Biochemist: The site we're considering poses a mixed problem. Tyrosine, phenylalanine, alanine and valine offer a greasy surface, but arginines and histidines sit among them, and flexible-looking loops border the patch. A binder has to bury the first group and satisfy the second. The target is the Mor transcription activator domain-containing protein from Candidatus Hamiltonella defensa, and the binder is a 79-residue minibinder.
Target sequence: MFKGGFILPNLLQEMTDVLGPALTYKLGQSMGGARVYVPKKIQADDPLGLLLGGQDAERLCAHYAGNVLDLPSKYFFRAVRNHHIRQEYHSGTLTGSRADHLALKYGLSRRQVLNVVRQQCHFD
Starting binder: MSDSEHELMVNAFLDVIVRAFERGDEKKIKKAIKRLRSFAKEENVKKSILKRAMNDFSDPIDEFSEENKELLKDIIRSQ

Modelled complex:
């Protein structure tokens, strides 16, 4: 399990380094929970090419060629995205424009970013 | 471990639980919940971190059996 695959936090960080946050979340929403084989060369009609676009699929391929990515669930991708949004929102010295910056970075609307930052806990 | 690292680990445990639920593997669900409980206790994970992570996973957790939801709530209450 751990020797033959990535530890979940490490895989997500590596994918984010390759694709950036917006595409990593998009991949997680589309393929979360799946085992994704990354071929040595990606063709434009491969599912990864159709999802990510040719350049981003090629970057992923260059990094993971020949590997099977055992992706965490789409909920894990969402949870980690939200965690980082909250961290970045609260760590800066500037407010007001931070939501717009994070919306662009994560491929969300400004409203979605604010909902993540202001989300109330409903577990008791 | 930092609070940020705690939250990422809790998210990873919850993912294992959710994936076990999606497969209908009750034994693995119980085992994974037990592992999360042990981690939270050993690392002294803050209650707020557990609440936030479970809130992010609320969609699938809402579909859990009442027994399994209660086991997760007990982890929060214990911290």
């Amino acid at each position: 399990m751990f020797k033959g695959g990535f530890i979940l936090p490490n895989l997500l960080q590596e994918m984010t380094d390759v694709l950036g946050p917006a595409l990593t979340y998009k991949l997680g929403q589309s393929m979360g929970g799946a085992r994704v084989y990354v071929p040595k060369k990606i063709q434009a009609d491969d599912p990864l090419g159709l999802l990510l676009g040719g350049q981003d699929a090629e970057r992923l391929c260059a990094h993971y060629a020949g590997n099977v990515l055992d992706l965490p669930s789409k909920y894990f991708f969402r949870a980690v995205r939200n965690h980082h949004i909250r961290q970045e929102y609260h760590s800066g010295t500037l407010t007001g424009s931070r939501a717009d910056h994070l919306a662009l970075k994560y491929g969300l609307s400004r409203r979605q970013v604010l909902n993540v930052v202001r989300q109330q806990c409903h577990f008791d | 471990m930092s609070d940020s690292e705690h939250e990422l680990m809790v998210n990873a445990f919850l993912d294992v639980i959710v994936r076990a639920f999606e497969r209908g593997d009750e034994k693995k669900i119980k085992k994974a919940i037990k592992r999360l409980r042990s981690f939270a206790k050993e690392e002294n994970v803050k209650k707020s971190i557990l609440k936030r992570a479970m809130n992010d996973f609320s969609d699938p957790i809402d579909e859990f059996s009442e027994e399994n939801k209660e086991l997760l709530k007990d982890i929060i209450r214990s911290q």
What kind of evidence do we have?

Structural biologist: Only computation. The structures are predicted, and the effect of each substitution is inferred from how well a structure prediction model rates the interface; nothing here is measured. Each round modifies the template, meaning the best design so far.

Biochemist: Begin with binder helix 1, where Arg19 lies near the target's Ser73. What does Arg19→Phe do?

Structural biologist: It is predicted to be damaging, so Arg19 stays. In the template, Arg19 makes only slight contact with Ser73, and the model doesn't place Phe19 reliably. The contacts therefore don't explain the loss.

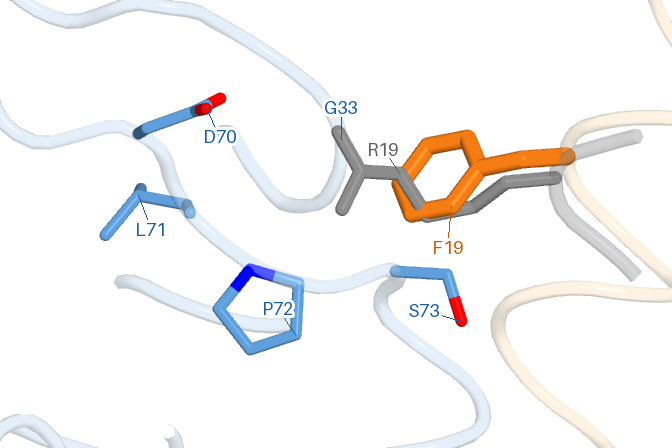
Arg19→Phe near target residues Asp70, Pro72 and Ser73, with the old side chain gray, the new one orange and the target blue. In every panel, a dashed line is a polar contact in that particular model; the text counts only contacts that most of the models share.

Biochemist: One helical turn earlier is Asp15. Consider Asp15→Thr.

Structural biologist: That substitution is computed to be highly unfavorable, and the template is unchanged. Asp15 hydrogen-bonds to both the backbone and the side chain of target Ser73 and packs against Phe76. No dependable pose emerges for Thr15. A likely reason is that threonine is polar but lacks aspartate's negative charge.

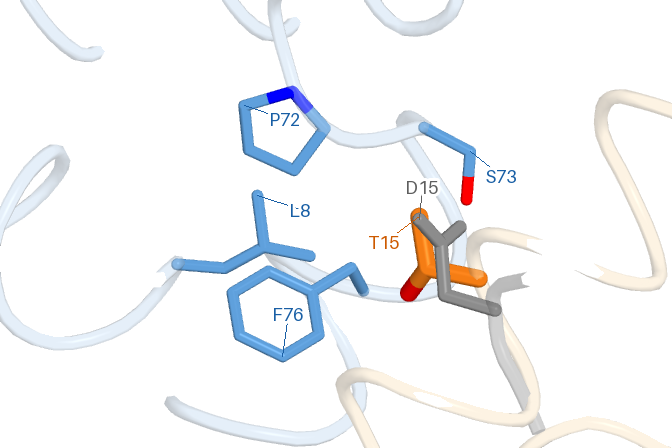
Asp15→Thr beside target residues Pro72, Ser73 and Phe76.

Biochemist: Now a triple change: Leu8→Trp and Asp15→Glu on helix 1, with Phe57→Leu on helix 3. How does the set fare?

Structural biologist: Together they are predicted to destabilize the complex severely, and none is kept. Before the change, Leu8 packs on target Val80 and His83, Asp15 holds Ser73, and Phe57 covers Tyr75, Phe76 and Ala79. The new side chains have no trustworthy placement. Perhaps the altered sizes fit poorly, but this round can't say which substitution does the harm.

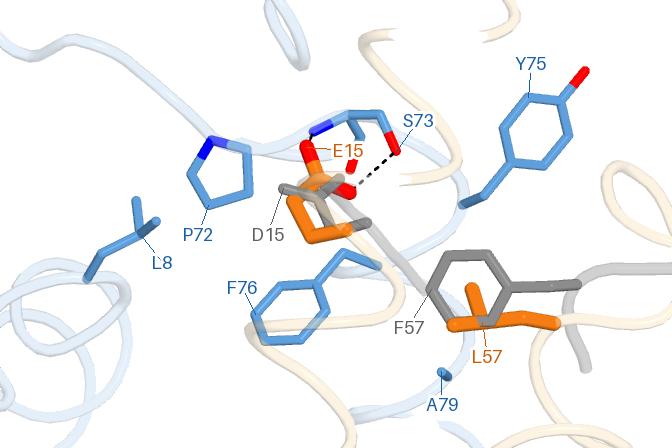
Asp15→Glu and Phe57→Leu, two of the three substitutions, near target residues Ser73, Tyr75, Phe76 and Ala79.

Biochemist: Back to position 15 alone, with a smaller polar group: Asp15→Ser.

Structural biologist: Predicted affinity falls sharply, and Asp15 remains. The aspartate's hydrogen bonds to Ser73 and its packing on Phe76 are again what is at stake, though the model offers no firm view of Ser15. Serine is smaller as well as uncharged, so either difference could contribute.

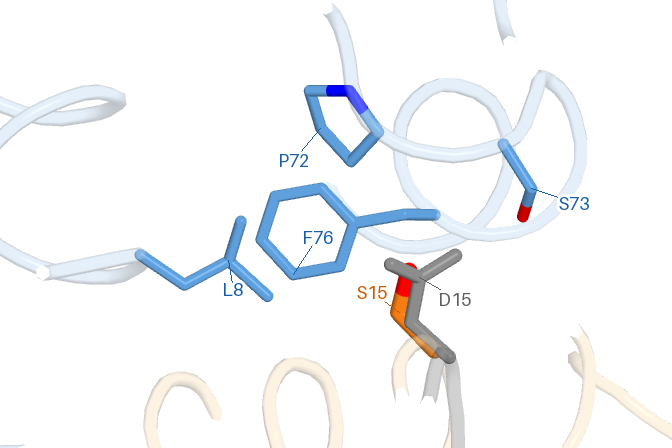
Asp15→Ser beside target residues Pro72, Ser73 and Phe76.

Biochemist: Asparagine is closer in size to aspartate. What about Asp15→Asn?

Structural biologist: It is predicted to be damaging too, though less severely than serine or threonine, and it isn't adopted. Asn15 could still hydrogen-bond in principle, but its pose is too uncertain to tell whether it reaches Ser73. Since size is nearly preserved, the missing negative charge is the plausible culprit.

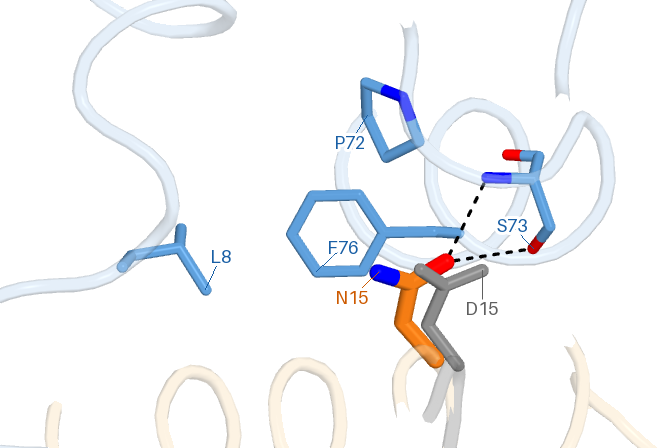
Asp15→Asn beside target residues Pro72, Ser73 and Phe76.

Biochemist: Turn to helix 3. Asp56 sits among target residues Ala79, Asn82 and Arg86. Suppose its charge is reversed: Asp56→Lys.

Structural biologist: This is computed to be strongly unfavorable, so Asp56 is retained. Asp56 forms a salt bridge with Arg86, hydrogen-bonds to Asn82 and packs on Ala79. Although Lys56 has no confident position, a positive charge in an arginine-rich neighborhood would be expected to repel.

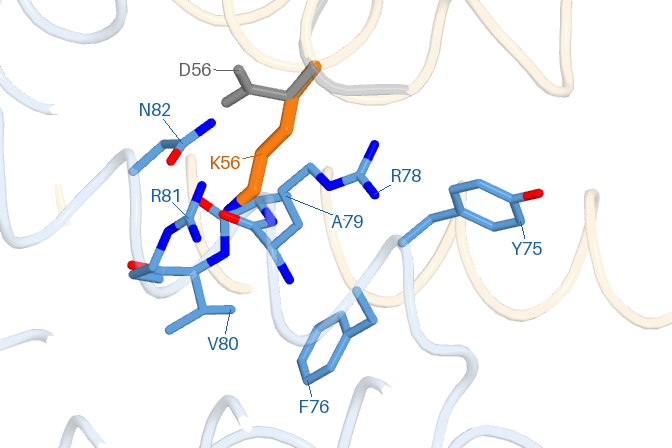
Asp56→Lys, with the variant laid onto the earlier design's pose, near target residues Arg78, Ala79 and Asn82.

Biochemist: And if the charge is kept but the side chain lengthened, Asp56→Glu?

Structural biologist: Predicted affinity is much higher, and Glu56 enters the template. It keeps the Arg86 salt bridge, the Asn82 hydrogen bond and the Ala79 packing. It adds a salt bridge to Arg78 and packing on Asn82, while its backbone hydrogen-bonds to Arg78. Elsewhere, Lys51 loses its packing on Cys121 and Asp59 its salt bridge with Arg78. The longer acid probably serves both arginines better.

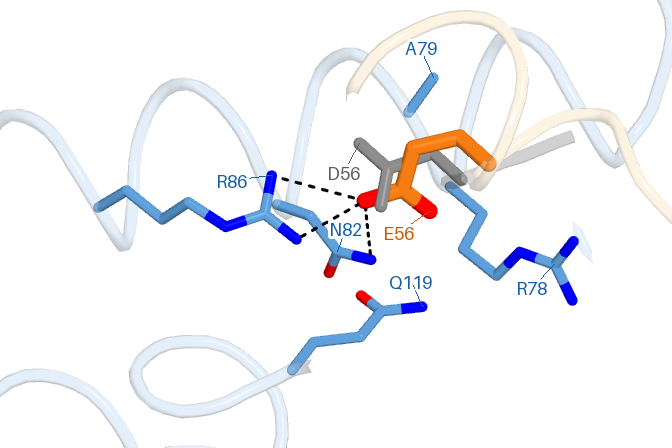
Asp56→Glu near target residues Arg78, Ala79, Asn82 and Arg86.

Biochemist: Lys51, at the start of that helix's contact surface, now packs on target Asp124. Try Lys51→Gln.

Structural biologist: It is predicted to destabilize the complex greatly, so Lys51 stays. Gln51 has no steady contact with the target, and the whole binder is modelled in a different pose. Losing a positive charge near Asp124 may matter, but the shifted pose prevents a clean side-chain comparison.

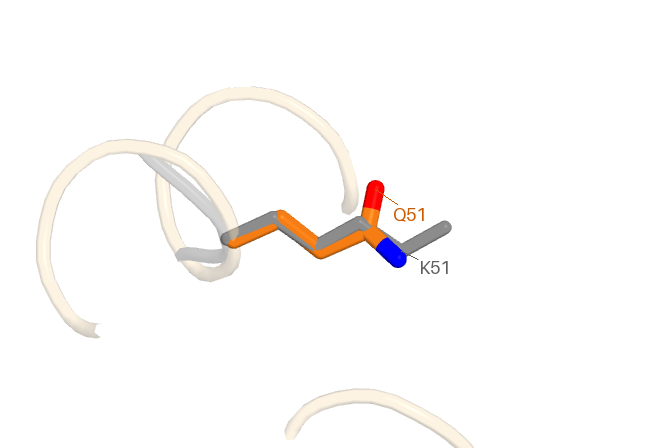
Lys51→Gln, with the old binder laid onto the new pose and no target residue close enough to be drawn.

Biochemist: On helix 1, Asn11 rests on target Phe76 and Ala79. What follows from Asn11→Ile?

Structural biologist: The substitution is predicted to be advantageous, and Ile11 joins Glu56 in the template. It touches the same two residues, Phe76 and Ala79, as asparagine did. What changes is the chemistry: a greasy side chain likely suits these nonpolar neighbors better than a polar amide.

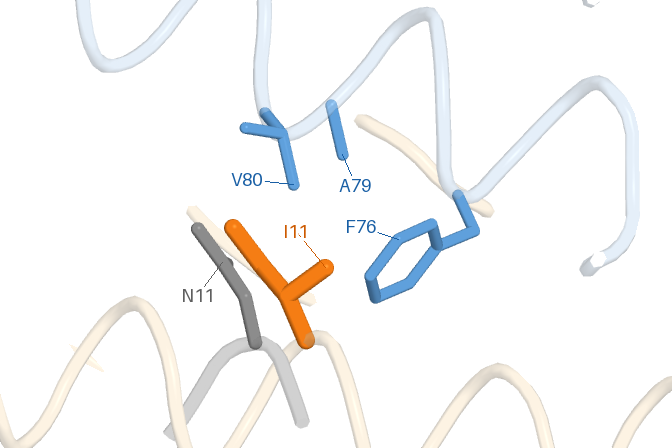
Asn11→Ile beside target residues Phe76 and Ala79.

Biochemist: Near the start of helix 1, consider Glu5→Asp, which keeps the charge but shortens the side chain.

Structural biologist: It is predicted to be tolerated, with affinity essentially unchanged, and Glu5 is kept. Neither acid holds a steady contact with the target, which fits the neutral result. Lys51 gains packing on Phe123, without evident benefit.

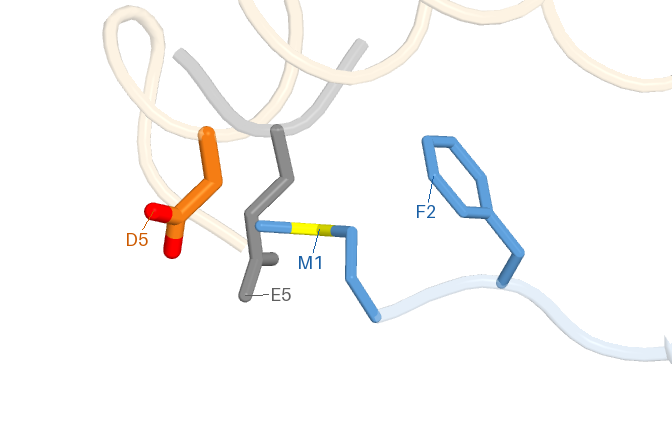
Glu5→Asp, with target residues Met1 and Phe2 drawn.

Biochemist: Ala12, next to Ile11, only grazes target Phe76. Does Ala12→Leu make use of that space?

Structural biologist: Predicted affinity stays about level, so Ala12 remains. Leu12 does pack on Phe2 and Phe76, and Lys51 again picks up Phe123. More greasy contact doesn't translate into a predicted gain, and the contacts don't show why.

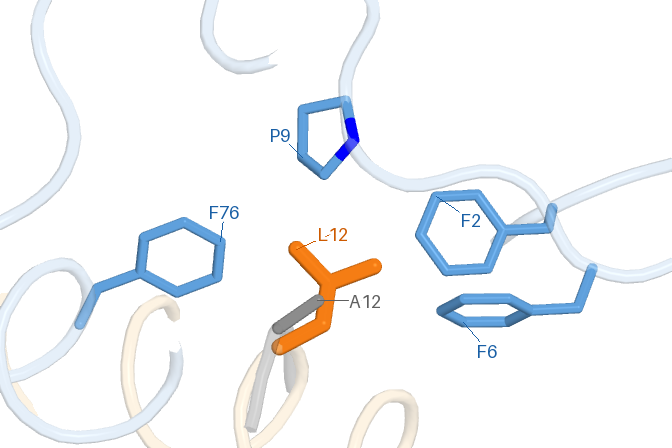
Ala12→Leu near target residues Phe2 and Phe76.

Biochemist: Leu8 was changed earlier only as part of a set. Take it alone, as Leu8→Ala.

Structural biologist: That is computed to be highly unfavorable, and Leu8 stays. Leucine packs on target Val80 and His83; Ala8 makes no steady contact with either. Asn55 gains packing on His122, but this doesn't compensate. Alanine is probably too small to fill the space.

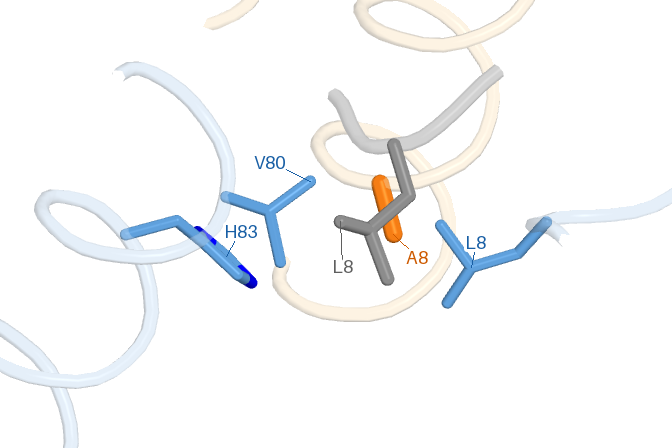
Leu8→Ala near target residues Val80 and His83.

Biochemist: Return to position 56, now glutamate in the template. What does Glu56→Lys do?

Structural biologist: It is predicted to be severely damaging, and Glu56 is retained. Lys56 keeps only the packing on Ala79; the salt bridge to Arg86 and the hydrogen bonds to Arg78 and Asn82 disappear. Arg23 gains a salt bridge with target Asp70, yet the complex still fares far worse. As with lysine in place of aspartate, the wrong charge is the likely reason.

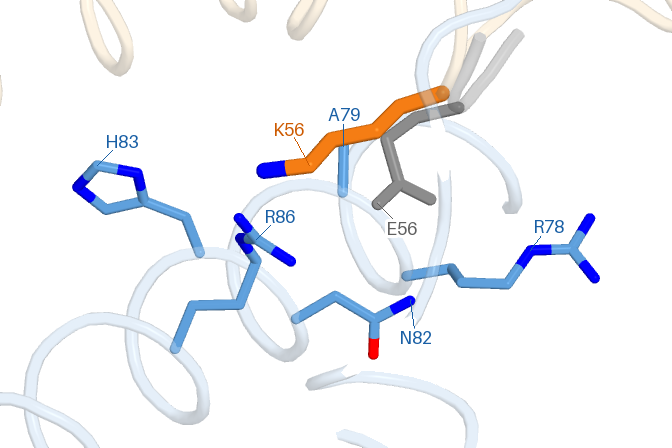
Glu56→Lys near target residues Arg78, Ala79, Asn82 and Arg86.

Biochemist: Arginine can form more hydrogen bonds than lysine. Consider Glu56→Arg.

Structural biologist: Predicted affinity drops steeply here as well, so the template holds. Arg56 still packs on Ala79, but it now sits close to target Arg86, like charge against like. The extra hydrogen-bonding capacity evidently doesn't offset that apparent repulsion.

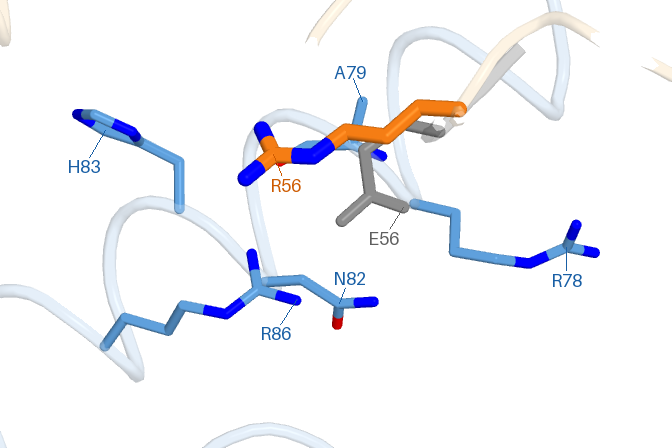
Glu56→Arg near target residues Arg78, Ala79, Asn82 and Arg86.

Biochemist: Another combination, all on helix 3: Arg52→Gln, Ser58→Gln and Pro60→Ala.

Structural biologist: As a set, they are predicted to stabilize the complex, and all three are carried forward. Arg52 had packed on target Arg86 despite the matching charge; Gln52 touches it only lightly. Gln58 packs on Phe123, where Ser58 had no steady contact, and Ala60 still packs on Tyr75. Arg19 also gains packing on Pro72. Relief of repulsion at position 52 may help, but the gain can't be assigned to any one substitution.

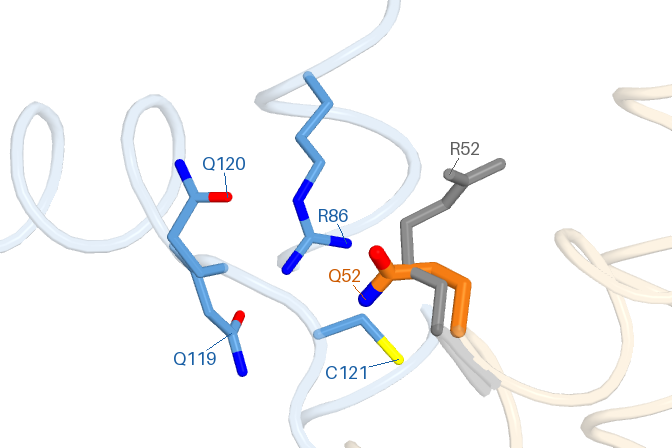
Arg52→Gln, one of the three substitutions, near target residues Arg86, Gln119 and Cys121.

Biochemist: Asp59 now just grazes target Tyr75. What about Asp59→Glu?

Structural biologist: It is predicted to be neutral, so Asp59 remains. Glu59 forms a salt bridge with target Arg78, but no overall gain follows. One possibility is that Glu56 already satisfies that arginine.

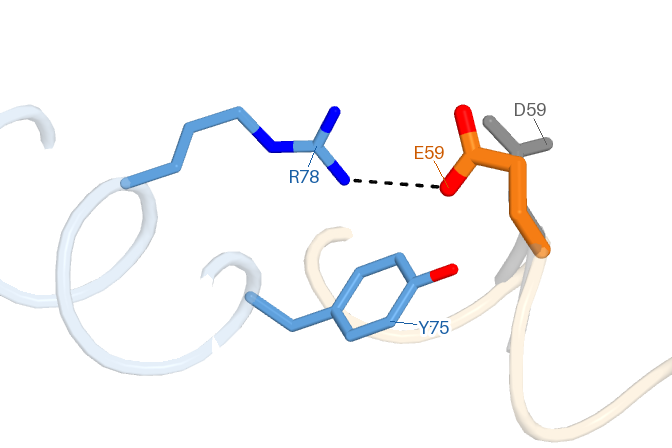
Asp59→Glu near target residues Tyr75 and Arg78.

Biochemist: Which design ends up best overall?

Structural biologist: The template from the combined helix 3 round, carrying Asn11→Ile, Asp56→Glu, Arg52→Gln, Ser58→Gln and Pro60→Ala. Its predicted affinity is far higher than the starting design's, though real binding remains unknown.
Final binder: MSDSEHELMVIAFLDVIVRAFERGDEKKIKKAIKRLRSFAKEENVKKSILKQAMNEFQDAIDEFSEENKELLKDIIRSQ

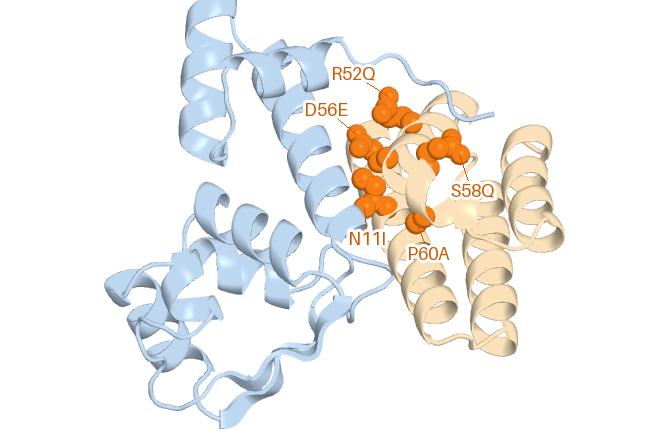
The whole final complex, with the target pale blue, the binder pale orange, and side chains that differ from the start as orange spheres.

Biochemist: So what does this target want from a binder?

Structural biologist: The predictions favor a negative charge at position 56, facing Arg78 and Arg86, with glutamate preferred to aspartate and lysine or arginine avoided. At position 15 they favor aspartate against Ser73 and Phe76: the uncharged replacements all lose, while glutamate was tried only in company.

The greasy patch wants matching side chains: leucine at 8, against Val80 and His83, rather than alanine, and isoleucine at 11, over Phe76 and Ala79, rather than asparagine. Phe57 covers the same patch, but its own importance is untested. Keeping Lys51 and Arg19 is also favored, though the reasons are less clear.

Positions 5, 12 and 59 tolerate the changes tried, which is a caution: an added contact isn't automatically a gain. The glutamines at 52 and 58 and the alanine at 60 are favored only as a group.